Substitutions in a minibinder against a Nostoc DUF3850 protein

The target is a DUF3850 domain-containing protein from Nostoc sp.

Target sequence: MITTTIHTLKTVEPYFSQVREKKKTFEIRRDDRYYKVGDILKLLKYDARQQKFSGDEVLAEVTHILDNYPALEYGYVVLSIKLLE

Starting binder sequence: MSNLSKEERKELQALLDLLEGYLQFLVNIEDPKEHKRIAKKLIKKVKGFGIEFAKKYIKKMKKALKEKDFKKVNKVIYDLQEDVKKRLAS

The two are predicted to dock like this:
Amino acid sequence: MITTTIHTLKTVEPYFSQVREKKKTFEIRRDDRYYKVGDILKLLKYDARQQKFSGDEVLAEVTHILDNYPALEYGYVVLSIKLLE
Amino acid sequence: MSNLSKEERKELQALLDLLEGYLQFLVNIEDPKEHKRIAKKLIKKVKGFGIEFAKKYIKKMKKALKEKDFKKVNKVIYDLQEDVKKRLAS
């Protein structure tokens, strides 16, 4: 059985709203969590001023990974995402 | 109400975009050395704008970094973001 990893990420505004509205269909991250196509990103709306989660979340599937791209700093990847709702 | 020129508005929007991207990165960085590395890059870029009102935030970020208060660094970035947004909304 293939298991899907769920990665929980803090997501600040405006990026949280942009992902929810399907305006932002990617994430750029340091590949410190070994992302794979088919993994799920659990994006939690985060208030960096109060250091609190609002309770809002979105789930997105990683559909493609761009790695080792010359314009990206070493160790960083771009994740293409598709909302699950 | 501030009467920002087209050039000033473009500069503040570029600063806002920079801050938004760096804050999104920094809130998800758990490694203190990586957080410091990225925060220092942001400070250098913000200094490069040469914006007078940003100087107090740069000072606060540097102080928070010296104190290894990485959550405070993120809070200061957020506060600068809000200040830029207010100026753009005028």

All structures and outcomes here are computed by a structure prediction model, and none has been tested experimentally.

Round 1. Carrying Val27Glu + Arg37Lys, the binder is predicted to hold the target about as strongly as the running best, which is the starting design. In helix 1, Glu27 keeps valine's packing against target Val12 and Tyr46, and its backbone hydrogen bonds to target Lys10. In helix 2, Lys37 gives up arginine's salt bridge with target Glu73 but also escapes the like charge of target Arg30, so the effects may cancel. Neither substitution is kept.

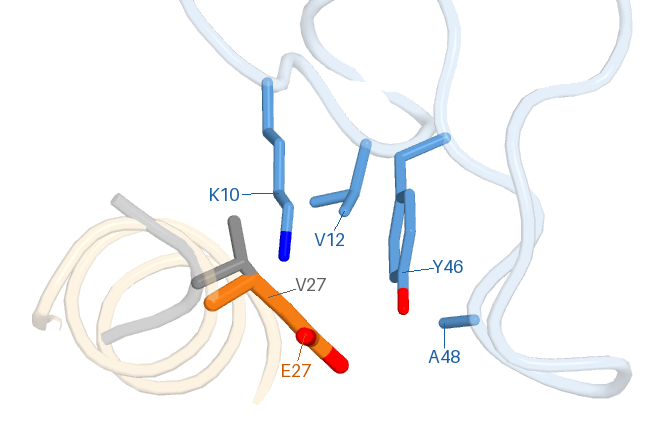
Val27Glu beside target Lys10, Val12, Tyr46 and Ala48, with the old side chain gray, the new one orange and target residues blue. These views use one predicted model apiece and draw its polar contacts as dashes; only those that persist from model to model count as bonds in the text.

Round 2. Per the model, binding after Gly21Val + Lys71Gln moves neither up nor down appreciably. Position 21 in helix 1 hydrogen bonds to target Tyr15 through its backbone, which valine can do as well as glycine. In helix 4, Gln71 lies against target Gln51 just as lysine does, suggesting that this contact needs no charge. The running best stands.

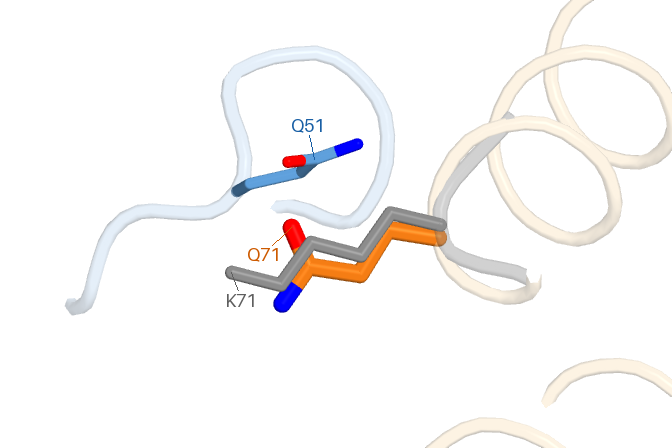
Lys71Gln with target Gln51.

Round 3. The predicted binding call for Lys71Arg + Asp79Arg is no real change. Arg71 adds hydrogen bonding to the existing packing on target Gln51. Further along helix 4, reversing the charge at 79 removes the salt bridge and packing with target Arg49. The gain may offset the loss, or both may matter little. The pair is dropped.

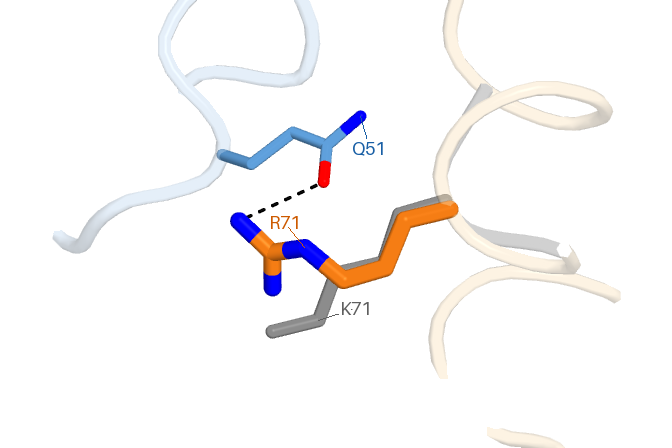
Lys71Arg next to target Gln51.

Round 4. Carrying Asn28Trp, the binder forms a predicted interaction far weaker than that of the running best. Asn28, in helix 1, nestles against target Leu9, Lys10 and Arg29 and hydrogen bonds to the Lys10 backbone. With tryptophan the model cannot place the binder reliably, probably because the large ring fits poorly in this partly polar site. Asparagine stays.

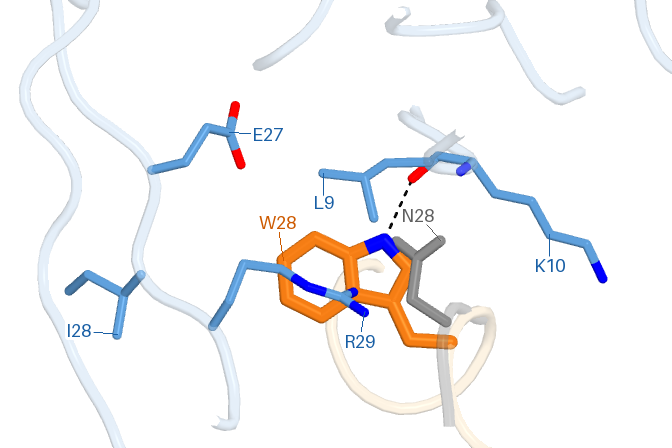
Asn28Trp among target Leu9, Lys10, Ile28 and Arg29.

Round 5. After Gly21Trp + Gln24Thr, modelled binding moves downward from the running best. Gln24, in helix 1, hydrogen bonds to the backbone of target Lys10 and Val12 while resting on Thr11, Val12 and Tyr15. Threonine may be too short to do this, and tryptophan may crowd the spot that glycine occupies. The placement is too uncertain to separate these explanations, and both substitutions are discarded.

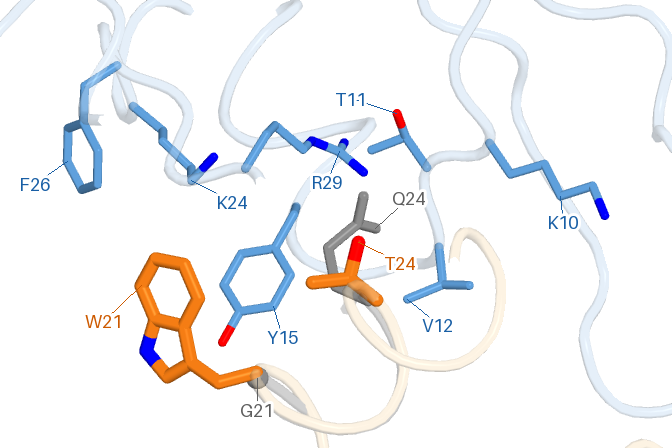
Gly21Trp + Gln24Thr near target Lys10, Thr11, Val12 and Tyr15.

Round 6. The computed binding call for Glu34Tyr is essentially no change. In helix 2, Glu34 forms a salt bridge with target Arg30 and a hydrogen bond to target Tyr76. Tyrosine cannot make the salt bridge, but it keeps the hydrogen bond and packs against both residues, which plausibly compensates. Glutamate remains.

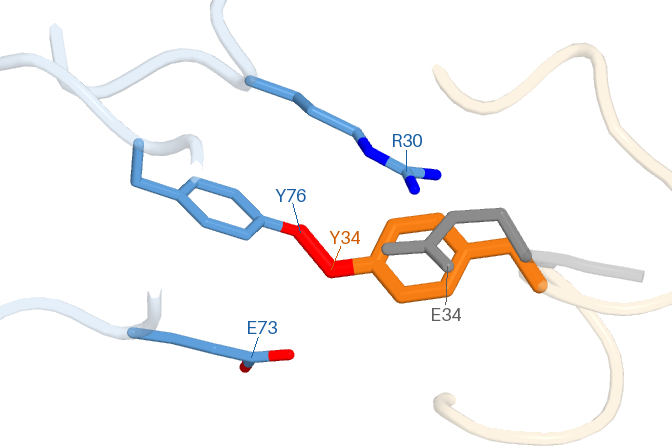
Glu34Tyr with target Arg30, Glu73 and Tyr76.

Round 7. Carrying Asn28Leu, the binder is expected to interact far more weakly than the running best, and no dependable bound arrangement emerges. Leucine is much closer to asparagine in size than tryptophan is, so bulk alone is an unlikely explanation. The target's Lys10 backbone and charged Arg29 seem to prefer a polar neighbour. The substitution is not kept.

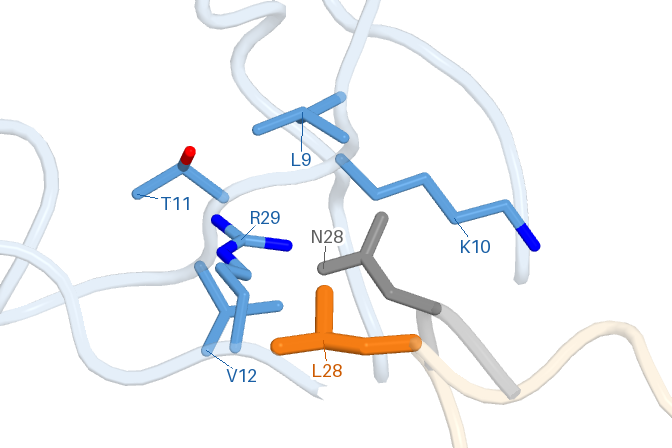
Asn28Leu beside target Leu9, Lys10 and Arg29.

Round 8. Per the model, Glu20Asn + Arg37Tyr + Lys41Met leaves binding about level with the running best. In helix 1, Asn20 rests on target Pro14 and Tyr15 as glutamate does. The helix 2 substitutions remove both salt bridges to target Glu73 and add no lasting contact. Those bridges therefore look dispensable, unless another effect of the set masks their loss. The starting design remains the running best.

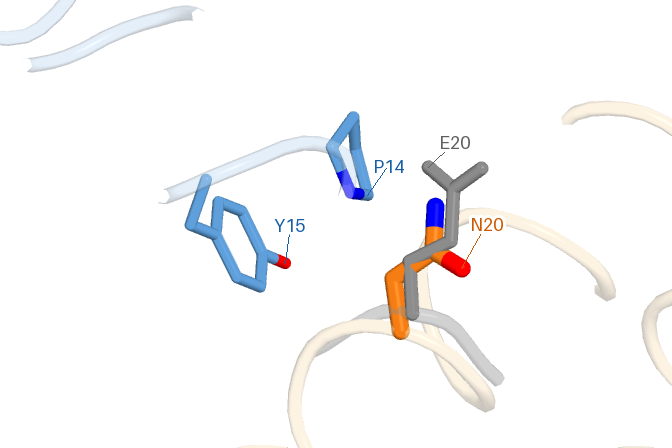
Glu20Asn with target Pro14 and Tyr15.

Round 9. The predicted binding call for Glu20Gln + Gln81Ala is a gain. Gln20 keeps the contact with target Pro14 and Tyr15, and position 81 in helix 4 has no persistent target contact before or after, so the contacts do not explain the result. A neutral amide may suit those rings better, or alanine may steady its helix. Both substitutions enter the new running best.

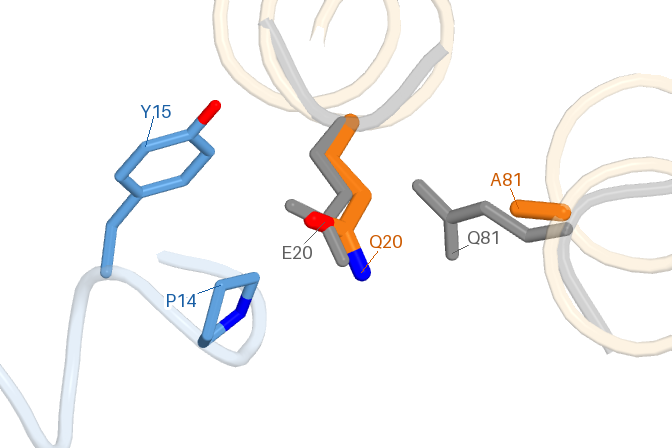
Glu20Gln + Gln81Ala, with target Pro14 and Tyr15.

Round 10. Carrying Gln20Arg + Val27Ile + Glu34Gly, the binder forms a weaker predicted interaction than the running best, and its position on the target becomes uncertain. Arginine brings a charge beside target Pro14 and Tyr15, and isoleucine adds bulk where valine meets target Lys10, Val12 and Tyr46. Glycine cannot keep the bonds to target Arg30 and Tyr76 and tends to loosen helices. Any of these could be responsible, and none is kept.

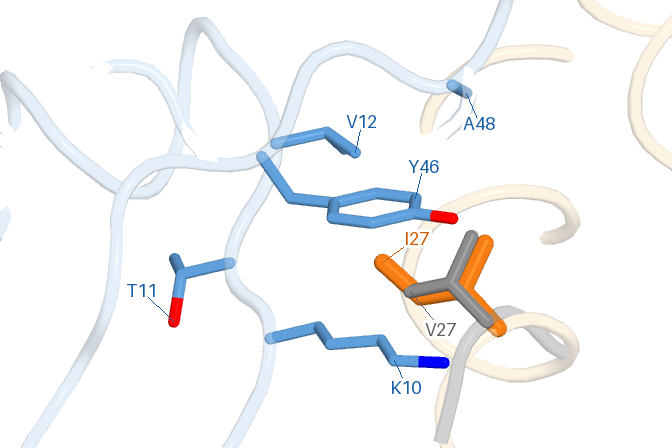
Val27Ile near target Lys10, Val12 and Tyr46.

Round 11. Per the model, binding after Asn28Trp, now made in the design with Gln20 and Ala81, moves downward. Tryptophan touches target Arg29 but loses asparagine's packing on target Lys10 and the hydrogen bond to its backbone. This again suggests that the site suits a compact polar group, and the running best is unchanged.

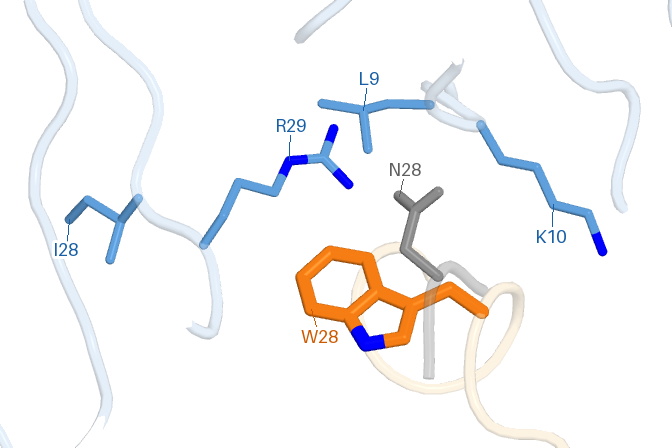
Asn28Trp with target Leu9, Lys10, Ile28 and Arg29.

Round 12. The modelled binding call for Val27Asp + Arg37Lys is a large loss, with no trustworthy placement of the binder. Lys37 is tolerated in round 1, albeit in a slightly different design, so suspicion falls on Asp27. Glutamate has enough carbon chain to cover target Val12 and Tyr46, whereas the shorter aspartate would press its charge against them. The pair is dropped.

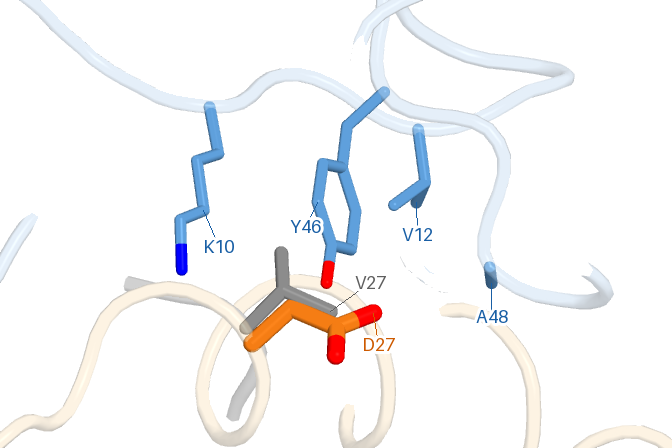
Val27Asp beside target Lys10, Val12, Tyr46 and Ala48.

Round 13. Carrying Gln20His + Asn28Asp, the binder is predicted to interact more strongly than the running best. His20 takes over the packing on target Pro14 and Tyr15, a natural setting for a ring. Asp28 trades asparagine's contacts with target Lys10 for a salt bridge with target Arg29 while remaining small and polar. Binder Glu34 loses its bonds to target Arg30 and Tyr76. The credit cannot be divided, and both substitutions are carried forward.

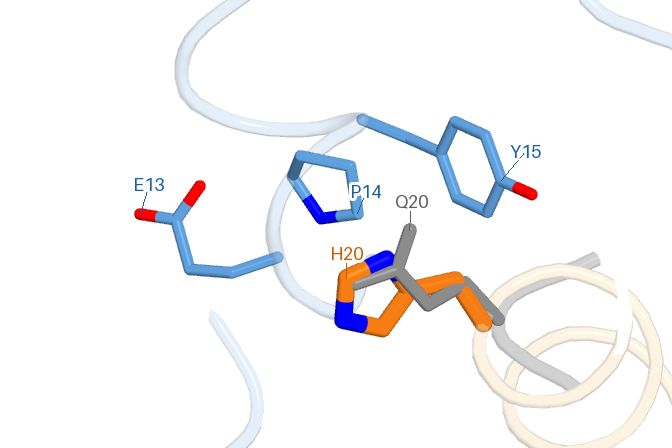
Gln20His with target Glu13, Pro14 and Tyr15.

Round 14. After Asp28Asn + Lys71Asp, computed binding moves neither up nor down to speak of. Asn28 gives up the salt bridge with target Arg29 and regains the hydrogen bond to the target's Lys10 backbone. Asp71 still touches target Gln51, though without lysine's backbone hydrogen bond. Asparagine and aspartate thus look similarly acceptable at 28, although the second substitution blurs the comparison. Asp28 and Lys71 stay.

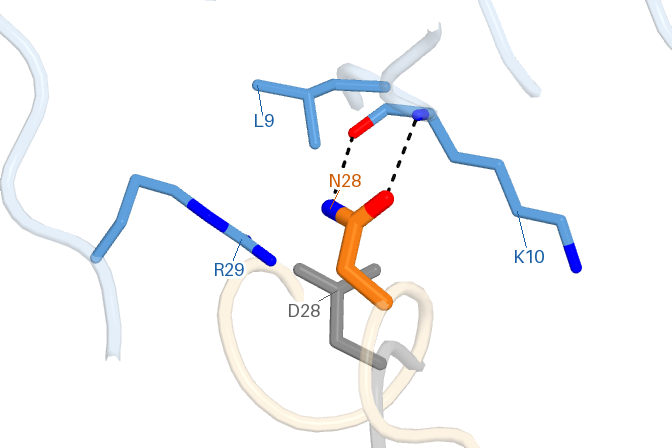
Asp28Asn near target Leu9, Lys10 and Arg29.

Round 15. The predicted binding call for Gln24Met is a loss. Methionine has a similar reach and lies against target Thr11, Val12 and Tyr15, but it cannot reproduce the amide's hydrogen bonds to the backbone of target Lys10 and Val12. Filling the space is apparently not enough, and glutamine is retained.

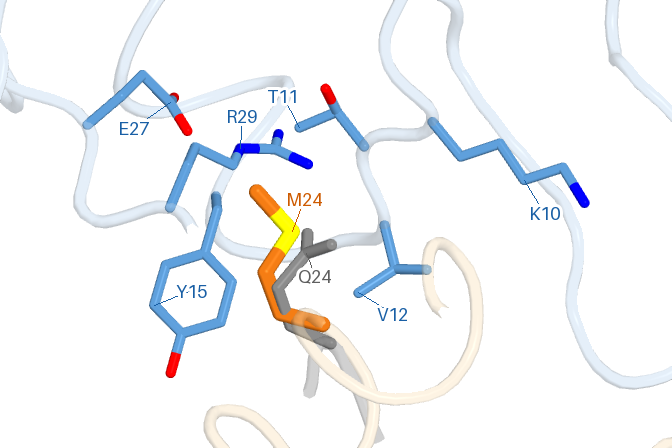
Gln24Met among target Lys10, Thr11, Val12 and Tyr15.

Round 16. Carrying Ile38Met, the binder forms a stronger modelled interaction than the running best. Ile38, in helix 2, has no stable target contact, while the longer, flexible methionine reaches the ring of target Tyr76. Binder Asp28 also gains a hydrogen bond to the target's Lys10 backbone and a salt bridge with target Arg33, and binder Glu34 bonds to Tyr76 again. The benefit may come partly from this resettling. Met38 joins the running best.

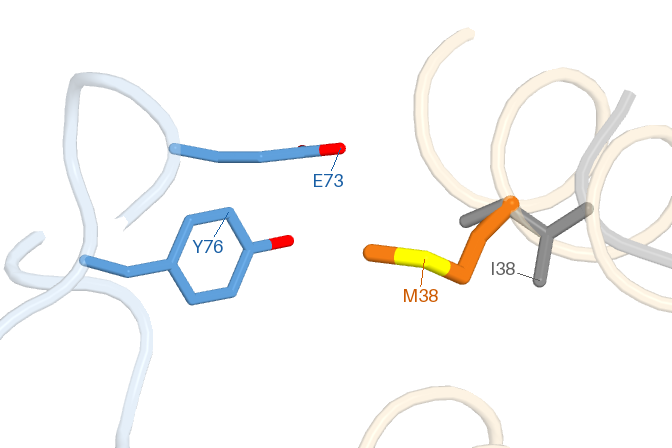
Ile38Met with target Glu73 and Tyr76.

Round 17. Per the model, binding after Phe25Ile + Lys62Glu + Lys75Ala moves upward. In helix 4, Ala75 still meets target Arg49 but without lysine's repelling charge, a plausible source of the gain. In helix 1, Ile25 only grazes target Tyr76, where phenylalanine covers both it and target Ile28. Position 62, in helix 3, stays clear of the target. The bonds that binder Asp28 and Glu34 gain in round 16 disappear. No substitution is isolated, and all three are carried forward.

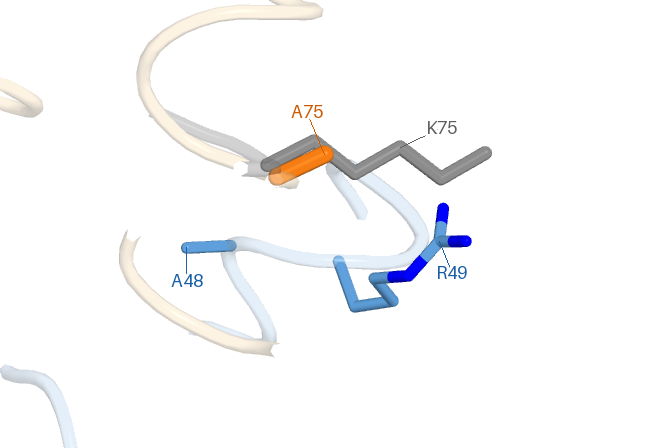
Lys75Ala beside target Ala48 and Arg49.

Round 18. The computed binding call for Gln24Val is a loss. Like methionine, valine packs against target Thr11, Val12 and Tyr15 but offers no side-chain hydrogen bonds to the backbone of target Lys10 and Val12. New contacts from binder Ile25 and Asp28 do not make up the difference, again pointing to the amide as the useful feature. Gln24 stays.

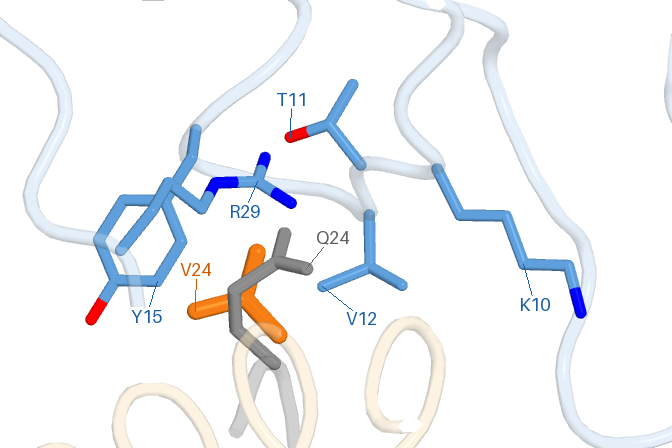
Gln24Val with target Lys10, Thr11, Val12 and Tyr15.

The best design overall comes from round 17 and differs from the start by Glu20His + Phe25Ile + Asn28Asp + Ile38Met + Lys62Glu + Lys75Ala + Gln81Ala. It is predicted to bind far better than the start, and the model is confident about its interface.

Final binder sequence: MSNLSKEERKELQALLDLLHGYLQILVDIEDPKEHKRMAKKLIKKVKGFGIEFAKKYIKKMEKALKEKDFKKVNAVIYDLAEDVKKRLAS

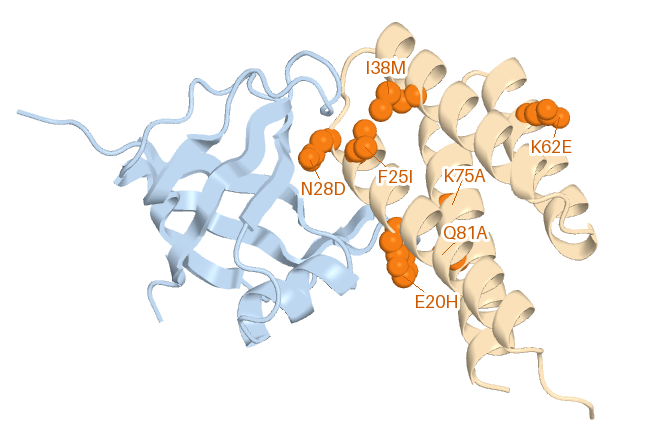
The whole final complex, with the target pale blue, the binder pale orange and side chains that differ from the start as orange spheres.

Against this target, the predictions favor a binder whose helix 1 lies along the stretch from target Lys10 to Tyr15. The clearest preferences are glutamine at binder position 24, bonding to the target backbone, and a small polar residue, aspartate or asparagine, at 28 near target Arg29. Position 27 suits valine against target Val12 and Tyr46, though glutamate is tolerated. Histidine or glutamine at 20, over target Pro14 and Tyr15, features in improved designs, always alongside another substitution.

Helices 2 and 4 appear more forgiving. Methionine is favored at binder position 38, although its contact with target Tyr76 does not persist in the final design. Position 34 accepts glutamate or tyrosine, 71 accepts varied polar residues, and the salt bridges from 37 and 41 to target Glu73 seem optional. Around target Arg49, the best design places binder Ala75, Tyr78 and Asp79, none of them positively charged.

The predictions argue against hydrophobic replacements at 24 and against leucine or tryptophan at 28. Aspartate at 27 is also suspect, as, more tentatively, are the combinations that put tryptophan at 21 or glycine at 34.